User: The target is the HTH-type transcriptional regulator CdhR from Pseudomonadota.

Target sequence: MINSINKFAHTPNFKDALSDVLGLIRFTGGYIEVHTSGSMSDISLNTSEPSLLIIKSGTFYFRCEDYSPDPIELSEGDILLTFSSEFSISYPHKLIESEWLRGTFQYDQRLSKRLLYCLPKVIVIRRVTYGVMDWLETASQFALNEIETNEPGSTIMISRIMELLLIRVLRLWALEPNIKANWLSGAADPAIGYVLGAMHSKPEKAWTVCELANLAGLSRSVFASRFVALVGEPPFRYLIGLRLDKAAELLQQTKRTIFQVAEDTGYASEAAFSRAFKQRFGSSPSYWRQQ

Starting minibinder: GDPDDTPEERRAKRRALRRARRRAQRHLNRTTKNGPDGYHLISEDVTIFRLPDGRRVVNVTIIYKNKLFPPDSPLGISRIFEYDYLIPE

Here is the predicted structure of the unmutated complex.
């Protein structure tokens, strides 16, 4: 038998890009609402936070002007993720009780703009699309059932379930045909996703195109073209942006000097770092930290 | 109370609120382990609006928050009940 412990020690243990991004922007479950409504009037919501909607019973229309002039019909088991600051709910059947859950998420909005820009304002996952036995339905039911028990730990349990549902929603969306190329669709690809994992794990490493292509199991030219096709930008443009995003997080979360942050994220000089940072974020590293 | 409400409208609001409270409390008793006792009452909002056809409606919105968190906490579980009641012409 080959020593399995030594196999793990020799295999790169890269974190995947989605896990890294969610950690980088500190995406966490927040507030939870359970709506029970038999109203003939619309409900309008204004929020600065993303919302995940889970339909427990009934049917209603979701409207988001930022996304589409047409309403979206939602029914039992449907899940909707929205990044819009405004949306409304209306009920097609007067005085029939409908129940739905809204979970909110917190995250660093400044750092997340580029990383989440690729996502549409609204993502809908239909119950019929993910199938009867998908764990997504099971997790959704656990969240709804946990609300009904209201025991110690219920709030944290629901928050964690909402985070799991978010991850699944994003993965399902990333696999839909004909979506615009972006890092999340790249993360879903076995070969390009592995390369993204390497970049996210060691953004400061002086990666070469040859190294990255070898990790993907592709020739240099095939790697470069496939990375652009799936991720939407060249590999080194992506890597430079990732370094700066991680630098921005370090500036917010630690007391490290500008020089140390530049070095930790792969820059040879503080001057080069500061210029690139200002170009990406519109402000100096020092000003960013003060915010 | 809205000071512009007629006496009829004030009576309709009081009746609607009582009905909505009972519905919400029955719902909590049916669907939660501790019923209403597991929740702080946060607010009861009662307003009147008109439908496109001119009929008047009392909207009652009742918000509860679970007692595991303080009422003003940004965390926790809120339950929002919204009911409409027509005012007879």
């Amino acid at each position: 038998m080959i020593n399995s412990i030594n196999k793990f020690a020799h295999t790169p243990n890269f974190k995947d890009a989605l896990s890294d991004v969610l950690g980088l922007i500190r995406f966490t479950g927040g507030y939870i609402e359970v709506h029970t409504s038999g109203s003939m009037s619309d409900i309008s919501l204004n929020t600065s936070e993303p919302s995940l909607l889970i339909i427990k019973s009934g049917t209603f229309y979701f409207r988001c002007e930022d996304y589409s002039p047409d309403p979206i019909e939602l029914s039992e088991g449907d899940i909707l993720l929205t990044f819009s600051s405004e949306f409304s709910i209306s009920y097609p059947h007067k005085l029939i009780e409908s129940e739905w859950l809204r979970g909110t998420f917190q995250y660093d909005q400044r750092l997340s703009k580029r990383l989440l820009y690729c996502l549409p304002k609204v993502i809908v996952i239909r119950r019929v699309t993910y199938g009867v036995m998908d764990w997504l339905e099971t997790a959704s039911q656990f969240a709804l059932n946990e609300i009904e028990t209201n025991e110690p730990g219920s709030t944290i349990m629901i928050s964690r379930i909402m985070e799991l549902l978010l991850i699944r929603v994003l993965r399902l969306w990333a696999l839909e045909p004909n979506i615009k190329a972006n890092w999340l669709s790249g993360a879903a690809d076995p070969a390009i996703g592995y390369v993204l994992g390497a970049m996210h794990s060691k953004p400061e490493k002086a990666w070469t195109v040859c190294e990255l292509a070898n990790l993907a199991g592709l020739s240099r030219s095939v790697f470069a073209s496939r990375f652009v096709a799936l991720v939407g930008e060249p590999p080194f443009r992506y890597l430079i942006g990732l370094r700066l995003d991680k630098a921005a997080e370090l500036l917010q979360q630690t007391k490290r000097t500008i020089f140390q942050v530049a070095e930790d994220t792969g820059y040879a000089s503080e001057a080069a770092f500061s210029r690139a940072f200002k170009q990406r974020f519109g402000s100096s590293p020092s000003y960013w930290r003060q915010q | 109370g809205d000071p512009d409400d007629t006496p009829e409208e004030r009576r309709a609001k009081r009746r609607a609120l009582r009905r909505a409270r009972r519905r919400a409390q029955r719902h909590l008793n049916r669907t939660t382990k501790n019923g209403p006792d597991g929740y702080h009452l946060i607010s009861e909002d009662v307003t009147i609006f008109r439908l496109p056809d001119g009929r008047r409606v009392v909207n009652v919105t009742i918000i509860y928050k679970n007692k595991l968190f303080p009422p003003d906490s940004p965390l926790g579980i809120s339950r929002i009940f919204e009911y409409d009641y027509l005012i007879p012409e």

All structures and binding outcomes here are predictions from modelled interfaces, not measurements.

The first variant is L75S/S78F/D84Y. What does it do?

Reply: The binder's Leu75 rests on target Gly30, Ser78 hydrogen-bonds to target Tyr31, and Asp84 bonds to target Ser39 and the Met40 backbone. The variant is predicted to bind far more weakly. No reliable pose emerges, so the new contacts are unknown, though aromatic rings may fit poorly where small polar groups were.

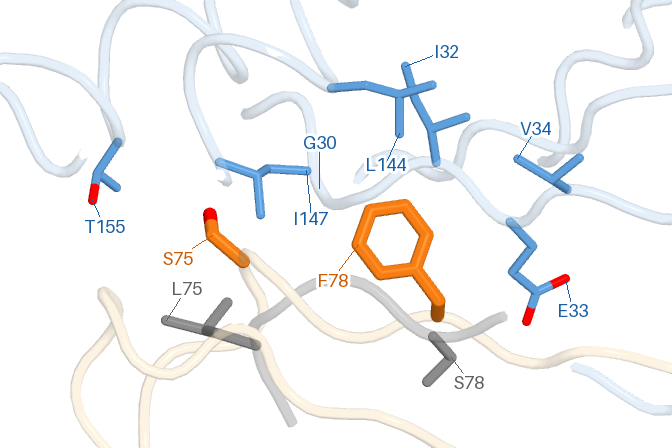
S78F and L75S near target Gly30, Ile32 and Val34, with old side chains gray, new ones orange and target residues blue. Throughout, dashed lines are the polar contacts of just the one model drawn; the discussion ignores those that don't recur across predictions.

User: What about L75N/S78T?

Reply: Besides those contacts with target Gly30 and Tyr31, this involves the backbone pairing of the binder's strand 3 with target Ile32 and Val34. The calculation favors it, making it the baseline. Asn75 only grazes Gly30, and Thr78 keeps the pairing. Threonine's preference for strands may help, although the contacts show no obvious gain.

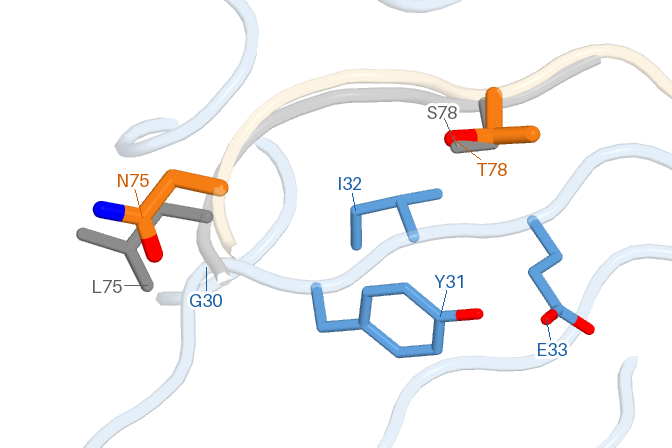
S78T and L75N beside target Gly30, Tyr31 and Ile32.

User: And R23K/I77M/R79I?

Reply: The binder's helical Arg23 brushes target Glu97. In strand 3, Ile77 meets target Ile158, while Arg79 lies against target Val34 and bonds to the Ile147 backbone. The predicted loss is large, with no dependable pose. Isoleucine cannot make arginine's side-chain hydrogen bond, but any of the substitutions could be responsible.

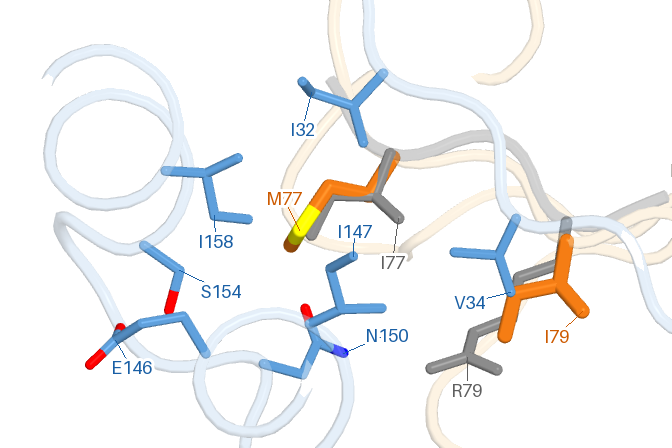
I77M and R79I near target Val34, Ile147 and Ile158.

User: How does P74S/F81M/D84R fare?

Reply: The binder's loop residue Pro74 skims target Tyr31, Phe81 covers target Thr36, and Asp84 bonds to target Ser39 and Met40. This variant is far inferior by the score and finds no convincing placement. Arg84 replaces a short hydrogen-bond acceptor with a long donor, a plausible mismatch.

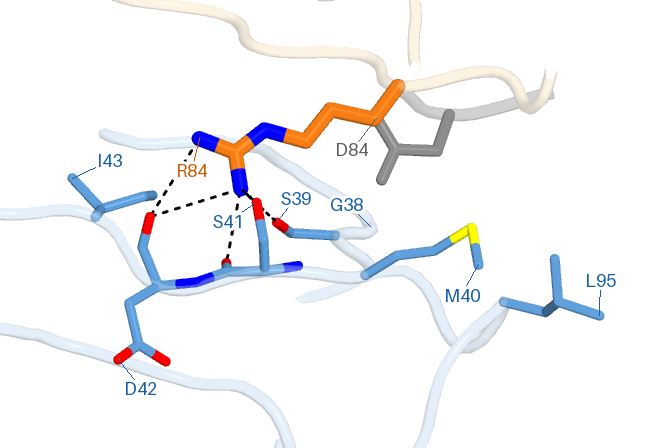
D84R by target Ser39, Met40 and Ser41.

User: What happens with T78Y/I80Q?

Reply: Both residues pair with the target's strand through their backbones, and Ile80 also leans on target Glu33 and His35. The modelled interaction gets much weaker. The pairing survives and Tyr78 reaches Tyr31 and Glu33, but Gln80 loses Glu33. Elsewhere, the binder's Tyr39, Arg79 and Tyr83 lose contacts with target Asn150, Ile147 and Glu97, respectively, suggesting that the larger side chains disturb the wider fit.

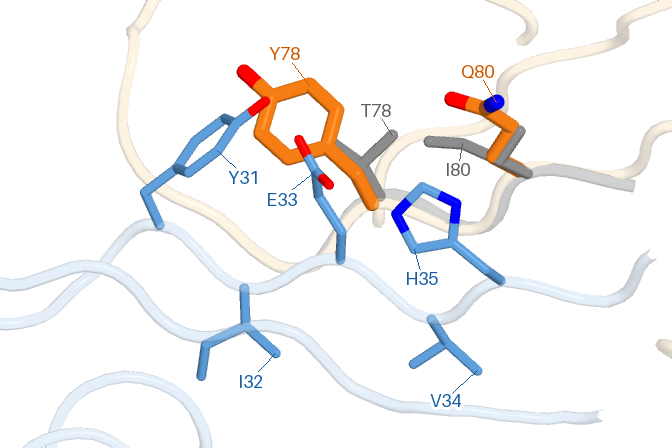
T78Y and I80Q along target Tyr31, Glu33 and His35.

User: What does N59T/G76L do?

Reply: The binder's Asn59, in strand 2, lightly contacts target Ser39 and Ser41, and its loop residue Gly76 makes backbone bonds with target Gly30 and Ile32. The calculation disfavors the pair. Thr59 has no lasting contact, Leu76 loses those bonds, and binder Tyr39 leaves target Asn150. Glycine may allow a close approach that leucine cannot.

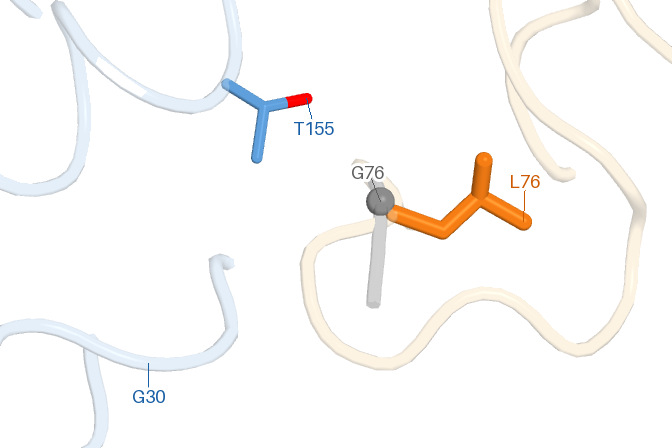
G76L near target Gly30 and Thr155.

User: And H27F/F81A/D84N?

Reply: His27, in the binder's helix, hydrogen-bonds to target Glu99; Phe81 sits on target Thr36, and Asp84 holds target Ser39 and Met40. Binding is predicted to be much weaker, and the pose is unresolved. A hydrogen-bonding ring, a packing surface and a charge disappear together, so their effects cannot be separated.

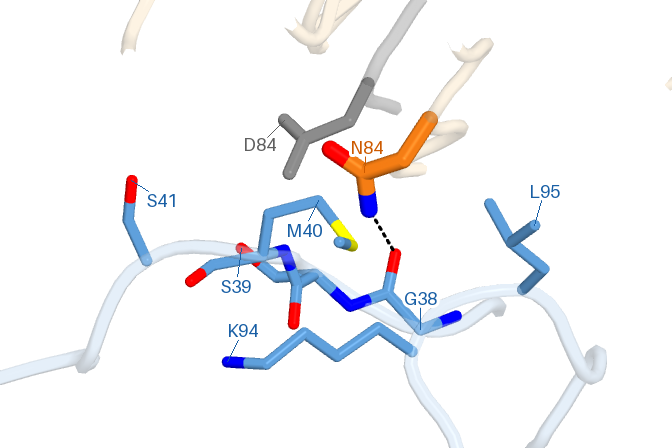
D84N next to target Ser39, Met40 and Ser41.

User: What about T47N/L68G/E82S?

Reply: Thr47, in the binder's strand 1, has no persistent target contact, and its loop residue Leu68 touches target Pro152. Glu82 pairs with the backbone of target Thr36 and Gly38 and lies against Ser39 and Ile43. This variant is predicted to bind more tightly and becomes the baseline. Ser82 keeps only the pairing, Gly68 brushes target Asn150, and Asn47 stays clear. Binder Lys33 loses its salt bridge to target Glu151, and binder Tyr39 leaves Asn150. The contacts do not explain the gain.

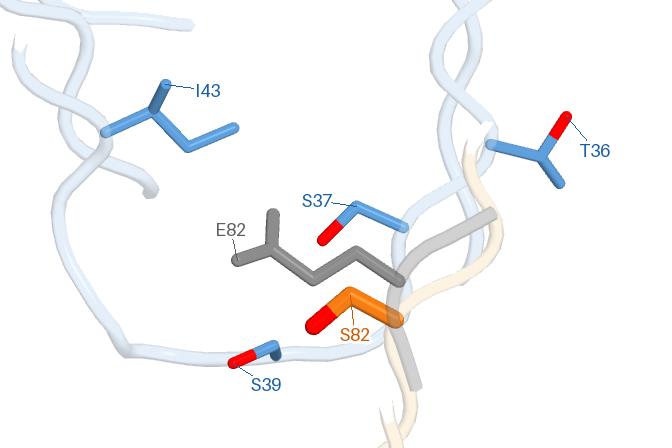
E82S beside target Thr36, Ser39 and Ile43.

User: How does P74F/G76I/S82I compare?

Reply: Pro74 grazes target Tyr31, while Gly76 and Ser82 make backbone bonds at opposite ends of the paired stretch, around target Gly30 and Gly38. The result is a large predicted loss without a trustworthy pose. Ile76 may obstruct the close approach, as Leu76 seems to.

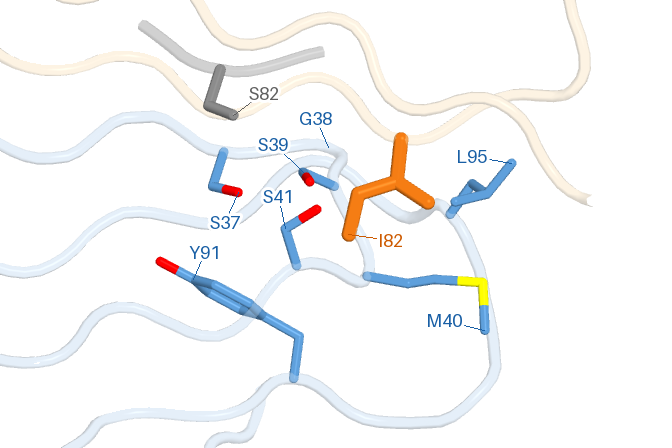
S82I near target Ser37, Gly38 and Ser39, with the variant laid onto the earlier design's pose.

User: And F69M/I77A?

Reply: In this baseline, the binder's loop residue Phe69 rests against target Ile147 and Asn150, and Ile77 against target Leu144, Ile147 and Glu148. The calculation strongly disfavors the variant. Met69 merely skims target Thr155, and Ala77 retains only Ile147. Binder Thr32, Lys33 and Asn66 gain contacts nearby, but these apparently cannot replace hydrophobic cover on the target's helix.

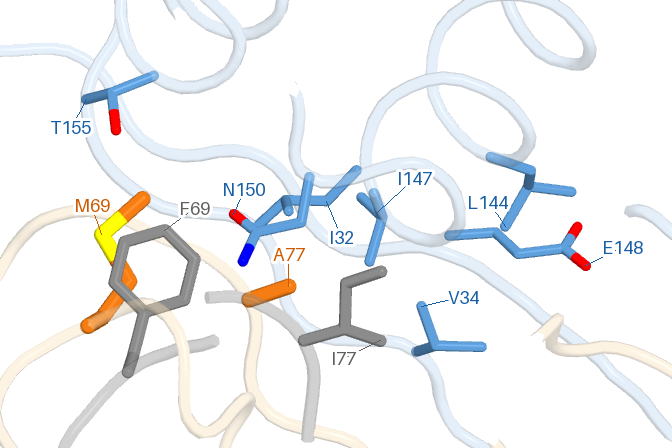
I77A and F69M by target Leu144, Ile147 and Asn150.

User: What if the pair is F69M/Y83E?

Reply: Phe69 has the same partners, and Tyr83, in strand 3, lightly touches target Thr36, Gly38, Ser39 and Glu97. The modelled interaction becomes far weaker. Met69 again leaves Ile147 and Asn150, and Glu83 only brushes Gly38 and Ser39, although binder Thr32 gains target Glu148. The shared F69M is a suspect, but an acid near Glu97 could also hurt.

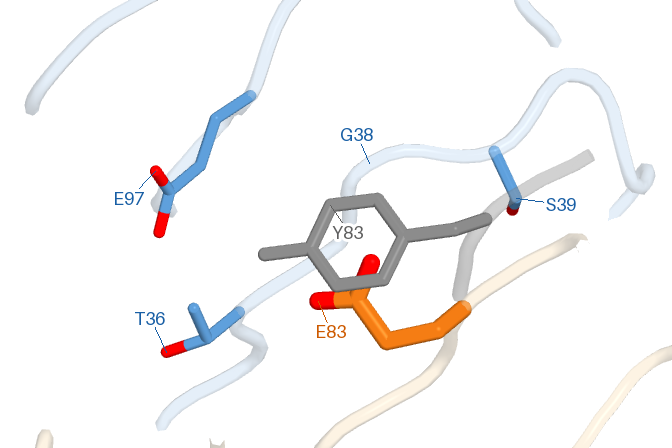
Y83E near target Thr36, Ser39 and Glu97.

User: What about F81Y/D84E?

Reply: Phe81 lies on target Thr36, and Asp84 bonds to target Gly38, Ser39 and Met40. The pair is inferior by the score. Tyr81 keeps Thr36, and Glu84 retains Ser39 and Met40 and adds a bond to target Ser41, but loses the backbone pairing with Gly38. The longer acid may pull the strand's end away, though the new hydroxyl at 81 could contribute.

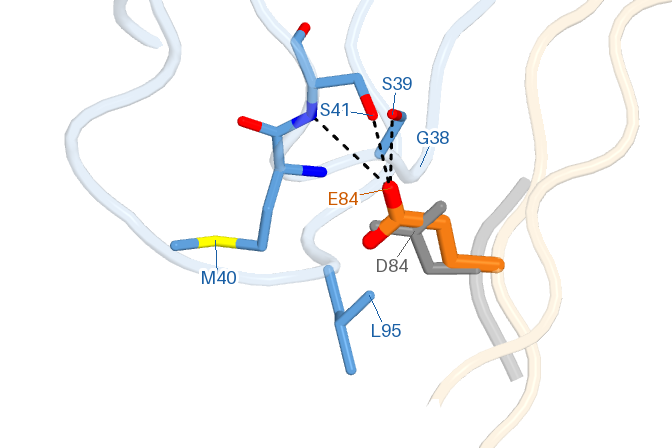
D84E among target Gly38, Ser39, Met40 and Ser41.

User: And P74L/R79E?

Reply: Pro74 has slight contact with target Tyr31, and Arg79 rests on target Val34. Much weaker binding is predicted. Leu74 sits more fully against Tyr31 and Glu79 keeps Val34, yet the pose shifts. Losing proline's rigidity or reversing the charge near an acidic target helix could be the cause.

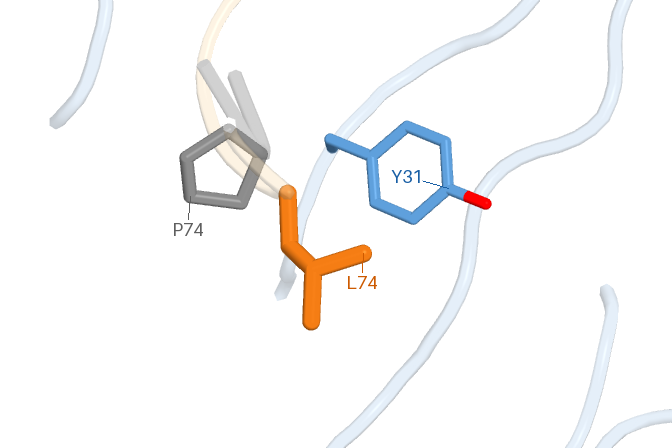
P74L beside target Tyr31.

User: How does R23K/K33E/F69G do?

Reply: Arg23 now forms a salt bridge with target Glu97, the binder's loop residue Lys33 grazes target Glu148, and Phe69 covers target Ile147 and Asn150. This is a predicted loss. Lys23 loses the bridge and Gly69 has no steady partner. Glu33 gains a backbone bond to Glu148 but approaches target Glu151, where like charges probably repel.

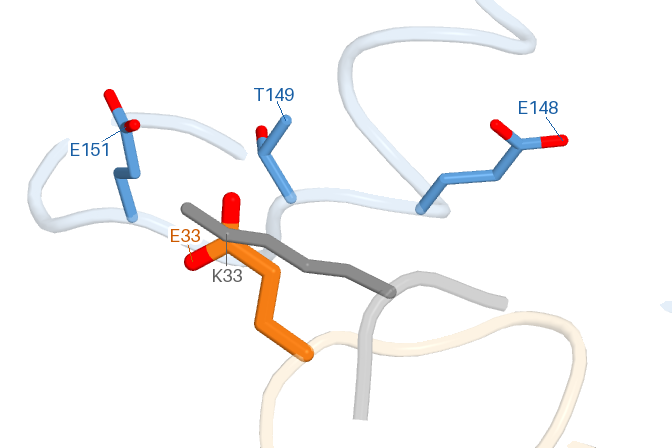
K33E near target Glu148 and Glu151.

User: What about Y39H/T78F/S82D?

Reply: The binder's Tyr39, in strand 1, skims target Glu148. Thr78 hydrogen-bonds to target Tyr31 in this baseline, and both it and Ser82 pair with the target's backbone. The calculation disfavors the variant. The pairing holds and Asp82 meets target Ser37, but His39 loses contact, and Phe78 touches Tyr31 without bonding to it. That missing hydroxyl may matter.

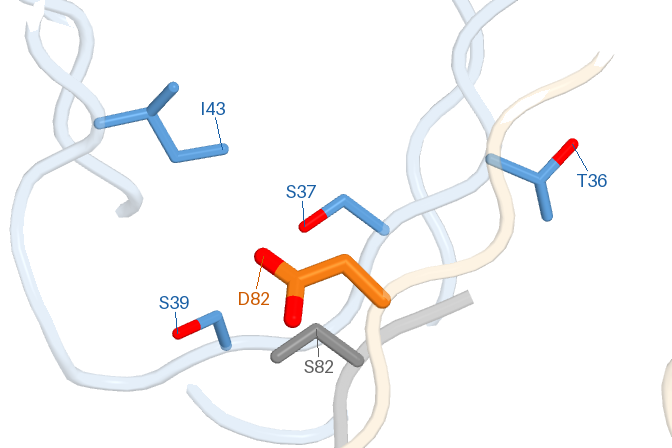
S82D by target Thr36, Ser37 and Ser39.

User: And H27L/F69N/R79W?

Reply: His27 bonds to target Glu99, Phe69 contacts target Ile147 and Asn150, and Arg79 contacts target Val34. The variant is markedly inferior by the score. Trp79 adds Ile147, and binder Thr32 and Lys33 gain contacts around target Glu148 and Glu151. However, Leu27 only brushes target Thr36, and Asn69 only Thr155. Those lost interactions may outweigh the additions.

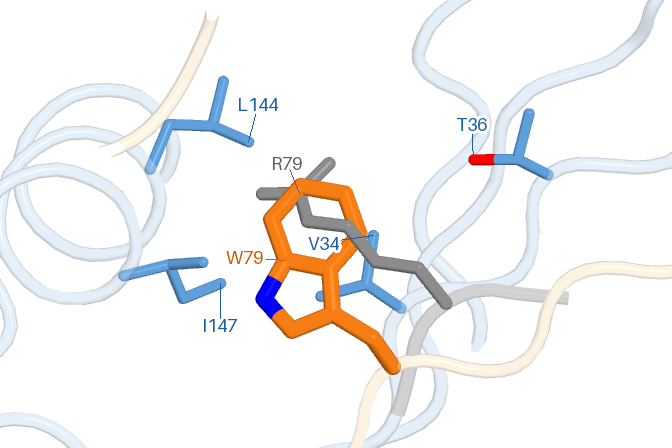
R79W near target Val34 and Ile147.

User: What does H27V/N66S/S82D give?

Reply: His27 bonds to target Glu99, Asn66 in strand 2 grazes target Ile147 and Glu148, and Ser82 pairs with target Thr36 and Gly38. The modelled interaction gets weaker. Val27 loses the Glu99 bond, Ser66 just reaches target Asn150, and Asp82 keeps the pairing while adding a backbone bond to target Ser37. Losing histidine's bond is a plausible cost, but it is not isolated.

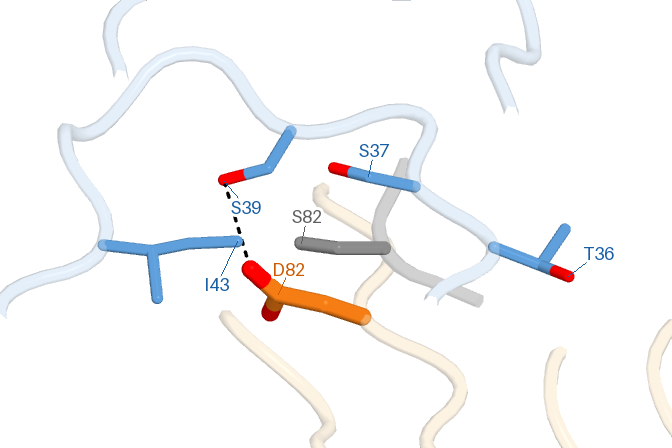
S82D alongside target Thr36, Ser37 and Ser39.

User: Which design is best overall?

Reply: The baseline carrying T47N/L68G/L75N/S78T/E82S, which is predicted to bind far more tightly than the start and has a confidently modelled interface.

Its sequence is: GDPDDTPEERRAKRRALRRARRRAQRHLNRTTKNGPDGYHLISEDVNIFRLPDGRRVVNVTIIYKNKGFPPDSPNGITRIFSYDYLIPE

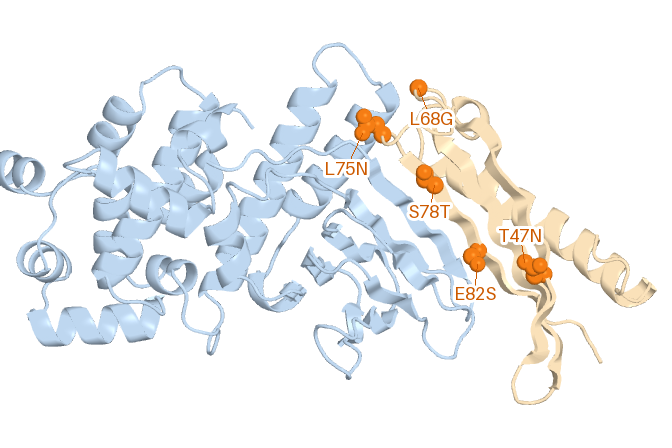
The whole final complex, with the target pale blue, the binder pale orange and side chains that differ from the start as orange spheres.

User: What does this target want from a binder?

Reply: Every variant combines substitutions, so preferences at single positions are inferences. The predictions favor a strand paired along target Gly30 to Gly38 through binder positions 76, 78, 80, 82 and 84. They favor glycine at 76, small hydroxyl side chains at 78 and 82, isoleucine at 80, and a short acid, Asp84, bonding to target Ser39 and Met40.

Beside that strand, they favor hydrophobic cover from binder Phe69 and Ile77 around target Ile147, with Arg79 on target Val34 and Phe81 on target Thr36. From the binder's helix, Arg23 and His27 supply polar partners for target Glu97 and Glu99.

The calculation argues against bulk at 76, aromatics at 78, replacing Pro74, Phe69 or Asp84, and adding acids near the target's glutamates. Extra contacts alone are a poor guide, since several disfavored variants gain them while giving up backbone pairing, hydrophobic cover or a polar partner.